Shaping a nanobody to a carboxymuconolactone decarboxylase family protein

A surface that mixes aromatic, aliphatic and charged side chains poses a chemical problem: a binder must cover the nonpolar groups without stripping water from charges it cannot pair. The target here, a carboxymuconolactone decarboxylase family protein from Vibrio, presents such a surface across several helices and loops. All structures and binding effects described below are computed, not measured.

Target sequence: MNSFKFHTPTDSSVQGRAILNQVQDSYGFVPNLFAYMAEAPVTVEAYLSLTQLLDKLSLTPQQSQIVLLAISQENGCGFCIAAHHAIGKRKGVPEQTASEMIAGREISDLKTRALVRFAHQMVEKRGWLDEQDLSDFFAAGFEQKHVFEIILIAAIKTLSNYSNHLTRPEINPELMAMLKPGK

Starting nanobody: QVQLQESGGGLVQAGGSLRLSCTASGRTSDIIREGWFRQAPGKEREFVATVDVDDGDTDYADSVKGRFTISRDNAKNTVYLQMNSLKPEDTAVYYCAALAINDGDSPPFALYWGQGTQVTVSS

Computed backbone of the complex, before any changes:
Amino acid sequence: MNSFKFHTPTDSSVQGRAILNQVQDSYGFVPNLFAYMAEAPVTVEAYLSLTQLLDKLSLTPQQSQIVLLAISQENGCGFCIAAHHAIGKRKGVPEQTASEMIAGREISDLKTRALVRFAHQMVEKRGWLDEQDLSDFFAAGFEQKHVFEIILIAAIKTLSNYSNHLTRPEINPELMAMLKPGK
Amino acid sequence: QVQLQESGGGLVQAGGSLRLSCTASGRTSDIIREGWFRQAPGKEREFVATVDVDDGDTDYADSVKGRFTISRDNAKNTVYLQMNSLKPEDTAVYYCAALAINDGDSPPFALYWGQGTQVTVSS
Repeated sequence: MNSFKFHTPTDSSVQGRAILNQVQDSYGFVPNLFAYMAEAPVTVEAYLSLTQLLDKLSLTPQQSQIVLLAISQENGCGFCIAAHHAIGKRKGVPEQTASEMIAGREISDLKTRALVRFAHQMVEKRGWLDEQDLSDFFAAGFEQKHVFEIILIAAIKTLSNYSNHLTRPEINPELMAMLKPGK
Repeated sequence: QVQLQESGGGLVQAGGSLRLSCTASGRTSDIIREGWFRQAPGKEREFVATVDVDDGDTDYADSVKGRFTISRDNAKNTVYLQMNSLKPEDTAVYYCAALAINDGDSPPFALYWGQGTQVTVSS
């Protein structure tokens, strides 16, 4: 389907093998997306490093998952939408909110609605937000630091969602079975 | 960060029953789903059953539906696989698996494995 090389812990550059072996040892498997991204091993390292910083945000865990989901929607990544829905459930995202987002319905909670709208605008406008977009976000009770935290999340999802669109990796069979068992 | 220990494997006659257990230790709060896989000689590892840690939702491979039941004791961090009406085709090494968010807010998930326990079904 695509012409990108599929790397493995035994078939890659020195740095590619090192990072893929680290992933294998840490996670018990290598996500197929990382097998493709290992063409440039630093991109795997960047993704792993950046995602570890998410627990340091001032956005709540619920808000962070809502933003991750919103950005994955705008980037059109179906697997990422399913994954962030599952993680969001664990982190306490209300099922009503998740359902509204996935269905494209108006979000009932006003502060959450503003958060989702801002995250969608960040991606859709590629950072060219106007004064009204910013004013609405701040009026909903968010702060300047949250703007930059949303940009961080967008950068993380750009790495994963864009790479996913180009390489269209098959989801690891064991991971698929755990998330979507059977057929 | 998560360790899984299976027990309960053994030799059983066709038509018999066996119950597997898998106890998780370490950062068990990160686990979102648990399950069982099996690998027969000369075959690829295959999915058997899974259970959601939070709401108890279960699913099964078609080959075991109606015969196997997965359950979880949250207080003991233990998942069980009750295997009834066993057939020689169920002979395999059975592996416990745990899917965890790996202390993060984004994929990839961490997938942890036990060492496996042998189940042998004789005719």

Numbering is sequential along each chain and follows no antibody scheme. Initially, the nanobody's CDR1 and CDR2 loops meet the target around Arg90, CDR3 lies between target Tyr27 and Ile87, and the framework rests near target Met178. Each variant makes one mutation in the running best, at first the starting design, and is compared with it.

1. V53Y puts a large aromatic ring in CDR2, where Val53 only grazes target Arg90. The mutation is predicted to weaken binding and is dropped. Tyr53 finds no steady partner, and binder Thr50 and Asp59 lose contact with target Pro181, suggesting that the added bulk unsettles its surroundings.

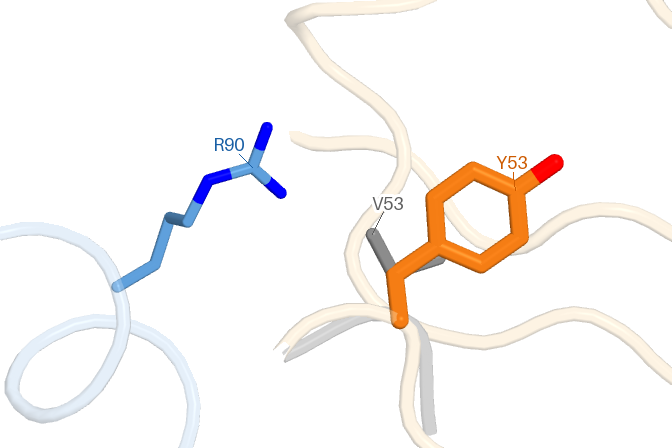
V53Y beside target Arg90, with the old side chain in gray, the new one in orange and target residues in blue. Each close-up shows one of several predicted models, with close polar atoms joined by dashes; the discussion ignores those that don't recur across predictions.

2. P107F replaces a CDR3 proline that lies against target Ala83, His84 and Ile87 and hydrogen-bonds through its backbone to target Tyr47. Binding is predicted to strengthen, and this variant becomes the running best. The pose shifts: Phe107 keeps the backbone bond but nestles among target Tyr27, Phe29, Pro31 and Tyr47. Binder Asp103 gains a salt bridge with target Lys91, while binder Asp52 and Asp55 lose theirs with Lys89. Burying a ring among other rings probably helps, although the wider rearrangement may contribute.

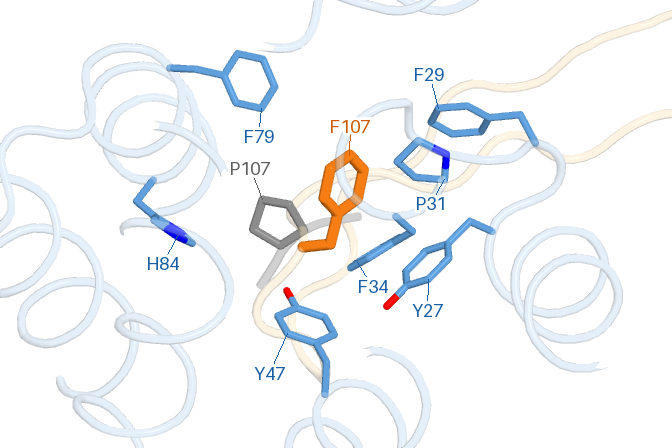
P107F with target Tyr27, Phe29, Pro31, Phe34, Tyr47, Phe79 and His84.

3. G104D adds a carboxylate to CDR3, where Gly104 brushes target Thr51, Leu54 and Asp55. Predicted binding is about the same, so the glycine stays. Asp104 merely skims target Tyr27. Binder Asp103 loses its salt bridge with target Lys91 while binder Asp57 gains one with Lys180, changes that may offset each other.

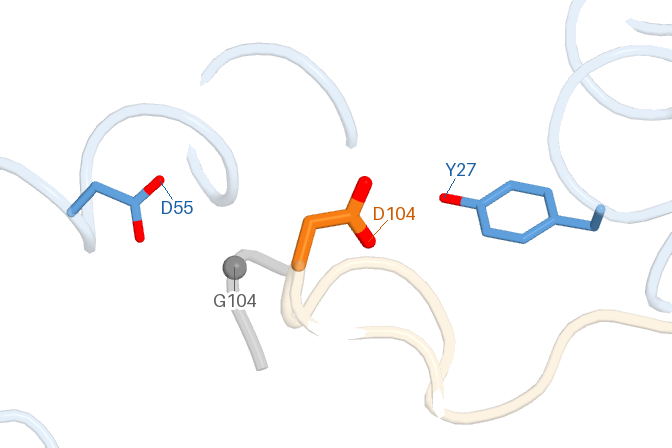
G104D with target Tyr27 and Asp55.

4. L111A shortens a CDR3 leucine that touches target Phe29 and Glu174 and forms a backbone-to-backbone hydrogen bond with target Tyr27. This is predicted to weaken binding greatly, and the leucine is kept. The variant has no reliable modelled pose, so its contacts cannot be read. A methyl group is presumably too small to cover target Phe29 and anchor this end of the loop.

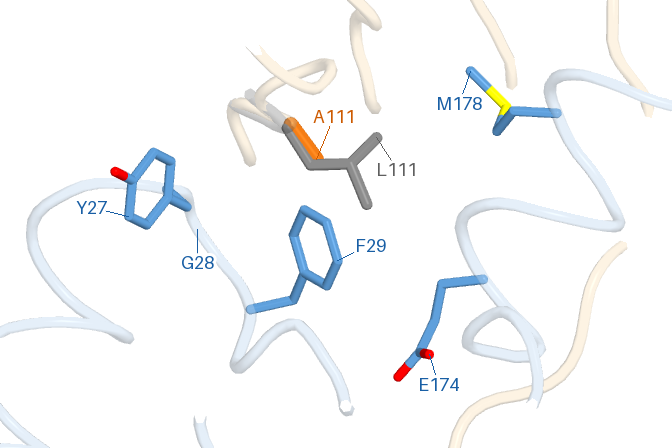
L111A laid onto the earlier design's pose, with target Tyr27, Gly28, Phe29, Glu174 and Met178.

5. F107D exchanges the CDR3 ring lying among target Tyr27, Phe29, Pro31 and Tyr47 for a small acid. A large weakening of binding is predicted, and Phe107 remains. Asp107 touches and hydrogen-bonds to target Tyr47 but leaves the rest of the cluster, while binder Leu99 and Ile101 lose contact with target Leu175 and Ile87, respectively. A hydrogen bond seems poor compensation for lost aromatic packing and a charge in nonpolar surroundings.

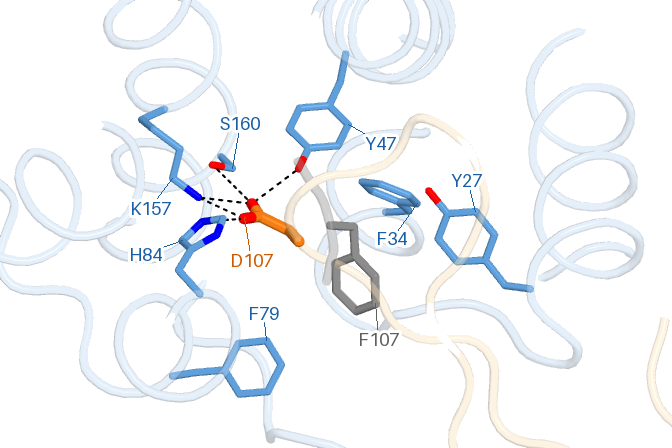
F107D with target Tyr27, Phe34, Tyr47, Phe79, His84 and Lys157.

6. I32W enlarges a CDR1 residue that rests on target Arg90. Binding is predicted to change little, and the mutation is not retained. Trp32 stays against the arginine and also reaches target Ala86 and Leu179. There is evidently room for an indole, but the contacts do not explain why the broader coverage earns nothing.

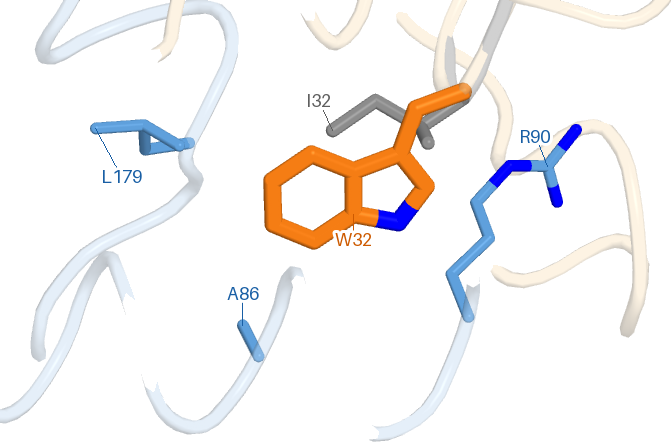
I32W with target Ala86, Arg90 and Leu179.

7. T50Y places a tyrosine in CDR2, where Thr50 makes slight contact with target Ala177 and Met178. The predicted effect on binding is negligible, leaving the running best unchanged. Tyr50 leans on target Met178 and hydrogen-bonds to Lys183, but binder Ser106 loses its bond to target Lys157, and binder Phe107 its packing against Tyr47. Gains at this edge may be paid for in CDR3.

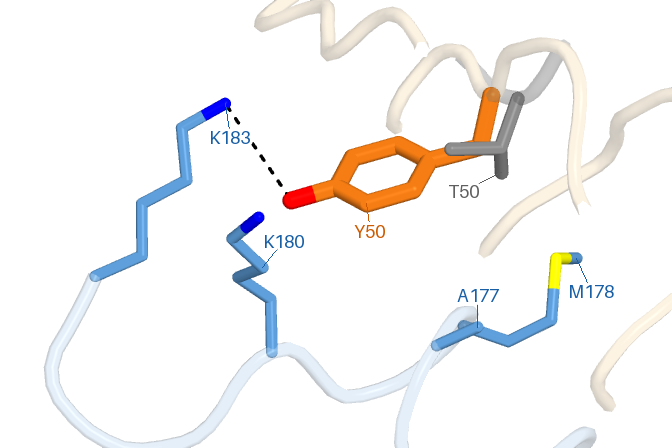
T50Y with target Ala177, Met178, Lys180 and Lys183.

8. N102G removes a CDR3 side chain that only lightly touches target Tyr27. The change is predicted to weaken binding and is set aside. Gly102 has no lasting target contact, and nearby hydrogen bonds disappear, from binder Asp105 to target Tyr27 and from binder Ser106 to target Tyr47 and Lys157. The asparagine may therefore help the loop hold the shape its neighbours need.

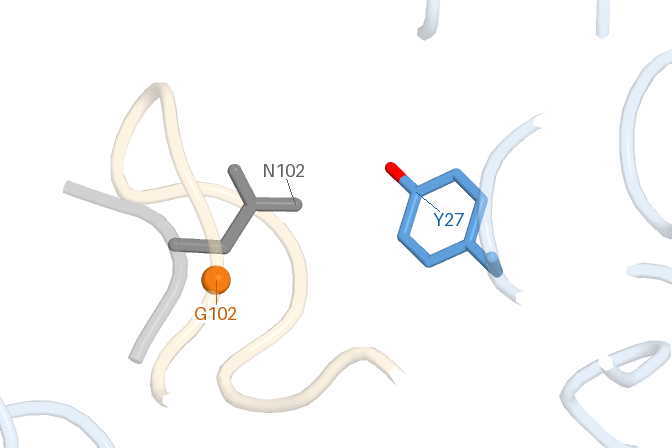
N102G beside target Tyr27.

9. D103Y replaces the CDR3 aspartate that lies against target Lys91 and forms a salt bridge with it. Predicted binding holds roughly level, and Asp103 is kept. Tyr103 also lies along that lysine and hydrogen-bonds to its backbone, while the backbone bonds of CDR1 to target Arg90 give way to one with Lys91. The salt bridge appears replaceable when another interaction takes over.

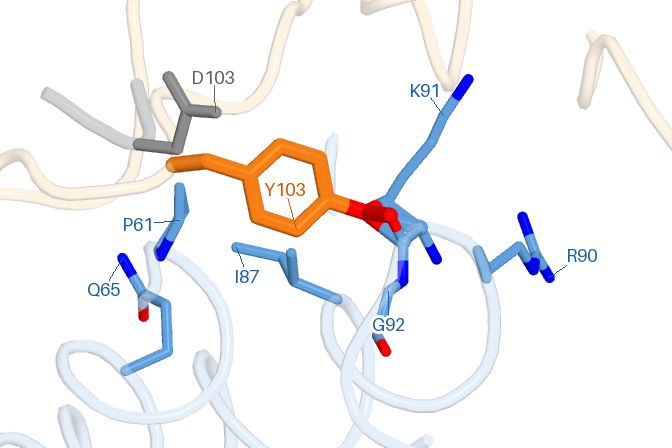
D103Y with target Gln65, Ile87, Arg90, Lys91 and Gly92.

10. D54Y makes the same substitution in CDR2, where Asp54 forms a salt bridge with target Arg90. Here binding is predicted to weaken sharply, so the aspartate stays. Tyr54 makes no stable target contact, and the backbone bond from binder Ile31 to the arginine is also lost. The carboxylate probably positions Arg90 for CDR1, in addition to balancing its charge.

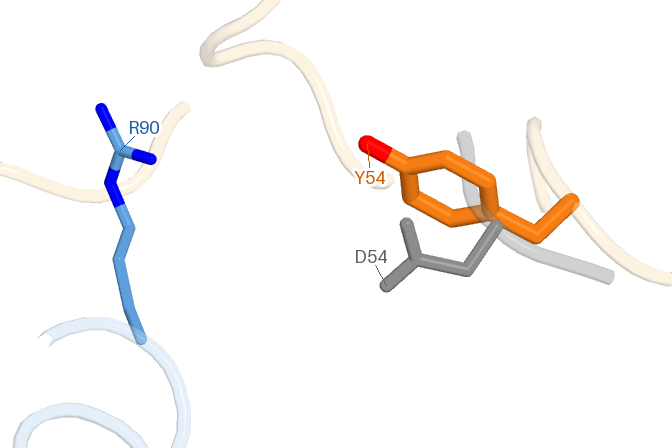
D54Y beside target Arg90.

11. S29D introduces an acid in CDR1, where Ser29 hydrogen-bonds through its backbone to target Arg90. The prediction is for essentially unchanged binding, and the serine remains. Asp29 makes the same bond and adds no salt bridge, as might be expected where the main chain does the work.

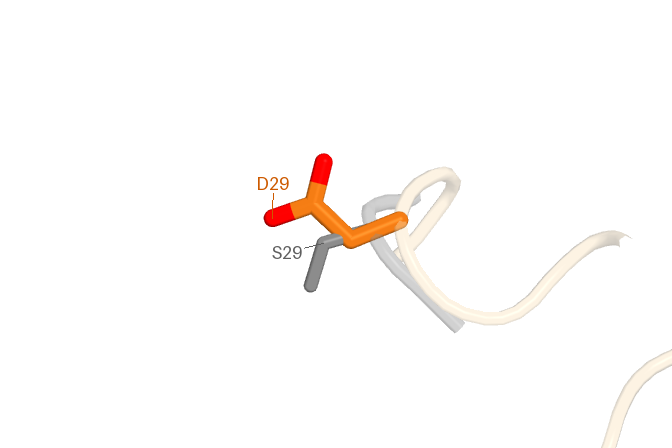
S29D, with no target residue close enough to be drawn.

12. L111N substitutes a polar amide for the CDR3 leucine that contacts target Phe29 and Glu174 and pairs with the backbone of Tyr27. The variant is predicted to weaken binding severely and is discarded. Asn111 retains the backbone bond and the Phe29 contact but leaves Glu174. The pose shifts, and binder Phe107 comes away from target Tyr27 and Phe29. Taken with the alanine result, this suggests that the position needs nonpolar character as well as size.

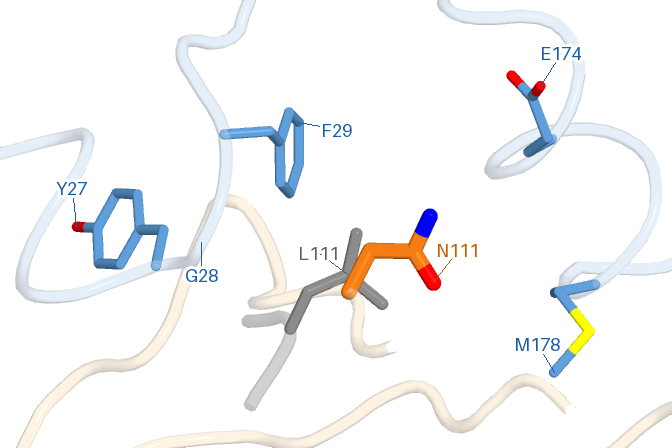
L111N with target Tyr27, Gly28, Phe29, Glu174 and Met178.

13. D105S shortens and neutralizes a CDR3 aspartate that touches and hydrogen-bonds to target Tyr27 and Thr51. Weaker binding is predicted, and Asp105 is retained. Ser105 scarcely reaches either partner, binder Ser106 loses its bond to target Lys157, and binder Phe107 loses its backbone bond to Tyr47. The carboxylate seems to secure a polar network that extends along the loop.

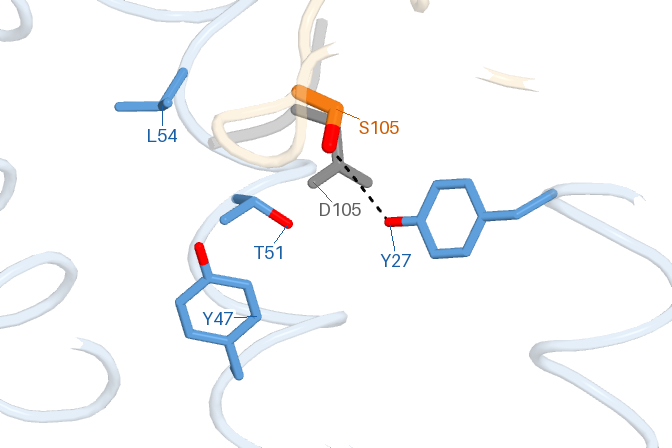
D105S with target Tyr27, Tyr47, Thr51 and Leu54.

14. L111I moves the branch point of the CDR3 leucine that sits against target Phe29 and Glu174, its backbone bonded to Tyr27. This is predicted to leave binding much as it was, so the running best stands. Ile111 reproduces all these contacts, although binder Leu99 loses touch with target Leu175. Unlike alanine or asparagine, isoleucine preserves both bulk and hydrophobicity, which probably explains the tolerance.

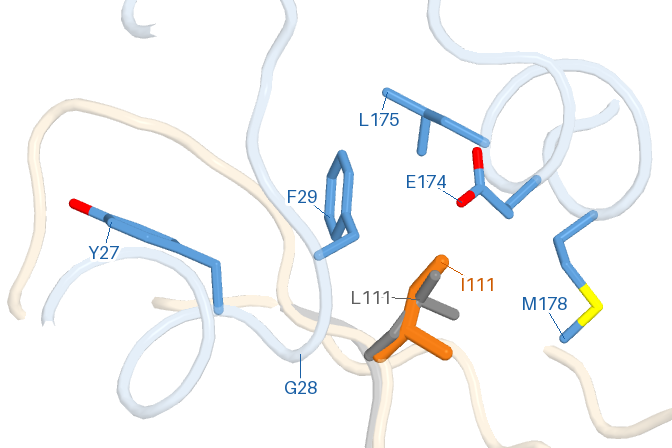
L111I with target Tyr27, Phe29, Glu174, Leu175 and Met178.

15. F109Y adds a hydroxyl to the CDR3 ring seated against target Phe79, Ala83, Leu175 and Leu179. The mutation is predicted to strengthen binding and is carried forward alongside P107F. Tyr109 keeps the same partners, and binder Pro108 now meets target Phe79. Slightly better seating of the loop is plausible, but the hydroxyl shows no hydrogen bond to the target, and the contacts explain the gain only in part.

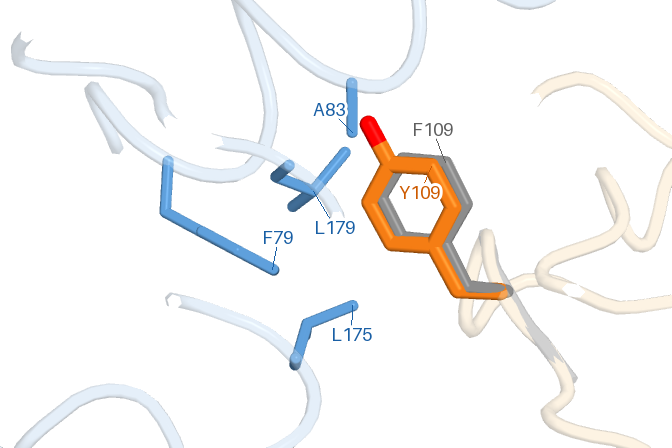
F109Y with target Phe79, Ala83, Leu175 and Leu179.

16. N102D turns the CDR3 amide that grazes target Tyr27 into a carboxylate. Against the new running best, binding is predicted to weaken, and the asparagine stays. Asp102 makes only glancing contact with target Tyr27 and Ile87. Binder Asp105 picks up target Gln65 and Lys91, while binder Ile31 and Ile32 let go of Arg90. As with glycine, the cost seems indirect, perhaps because another charge rearranges an already acidic loop.

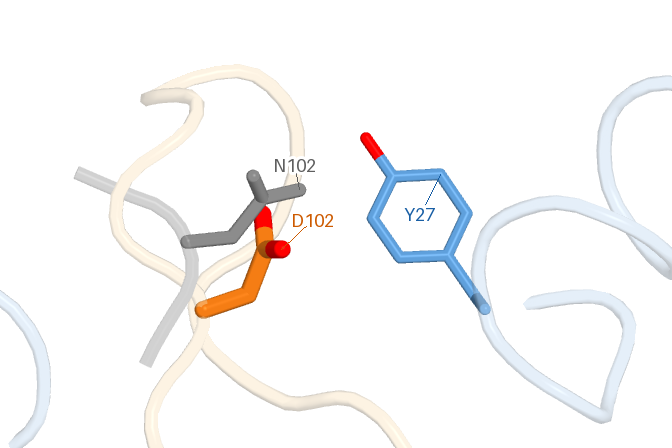
N102D beside target Tyr27.

17. S106A removes the hydroxyl from a CDR3 serine that rests on target Tyr47, hydrogen-bonds to Tyr47 and Lys157, and bonds through its backbone to Thr51. No appreciable change in binding is predicted, and the serine is kept. Ala106 still touches target Tyr47, and its backbone bonds to both Thr51 and Lys157. The main chain apparently covers for the missing hydroxyl.

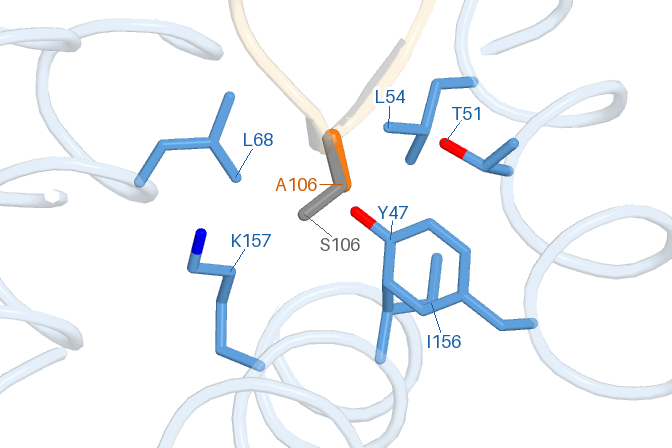
S106A with target Tyr47, Thr51, Leu54, Leu68, Ile156 and Lys157.

The best design overall carries P107F and F109Y. It is predicted to bind far more strongly than the starting nanobody, and its interface is modelled with confidence.

Final nanobody: QVQLQESGGGLVQAGGSLRLSCTASGRTSDIIREGWFRQAPGKEREFVATVDVDDGDTDYADSVKGRFTISRDNAKNTVYLQMNSLKPEDTAVYYCAALAINDGDSFPYALYWGQGTQVTVSS

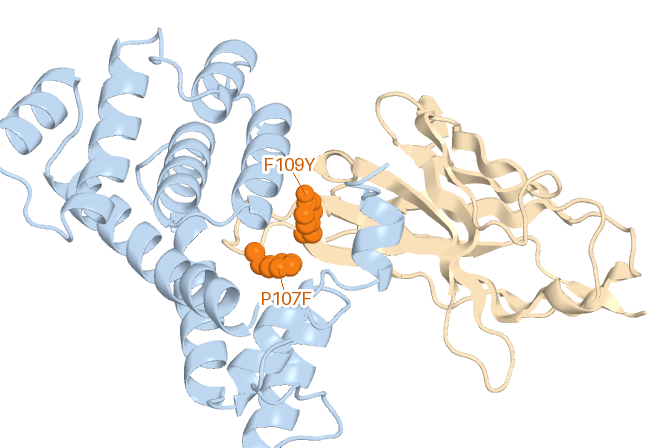
The whole final complex, with the target in pale blue, the binder in pale orange and the side chains that differ from the start as orange spheres.

For this target, the predictions favor a hydrophobic CDR3 core supported by a few well-placed polar groups. Binder position 107 does best with an aromatic ring among target Tyr27, Phe29, Pro31, Phe34 and Tyr47. Position 109 prefers tyrosine to phenylalanine against target Phe79, Ala83, Leu175 and Leu179, and position 111 needs a bulky aliphatic side chain, leucine or isoleucine, against target Phe29. Around this core, the predictions favor keeping binder Asp54 paired with target Arg90, binder Asp105 bonded to target Tyr27 and Thr51, and binder Asn102 as a likely support for the loop.

Binder positions 29, 32, 50, 103, 104 and 106 each tolerate the substitution tried, with no predicted gain even where contacts are added. The changes to avoid are an acid at binder position 107, a small or polar residue at 111, tyrosine at 53 or 54, serine at 105, and glycine or aspartate at 102.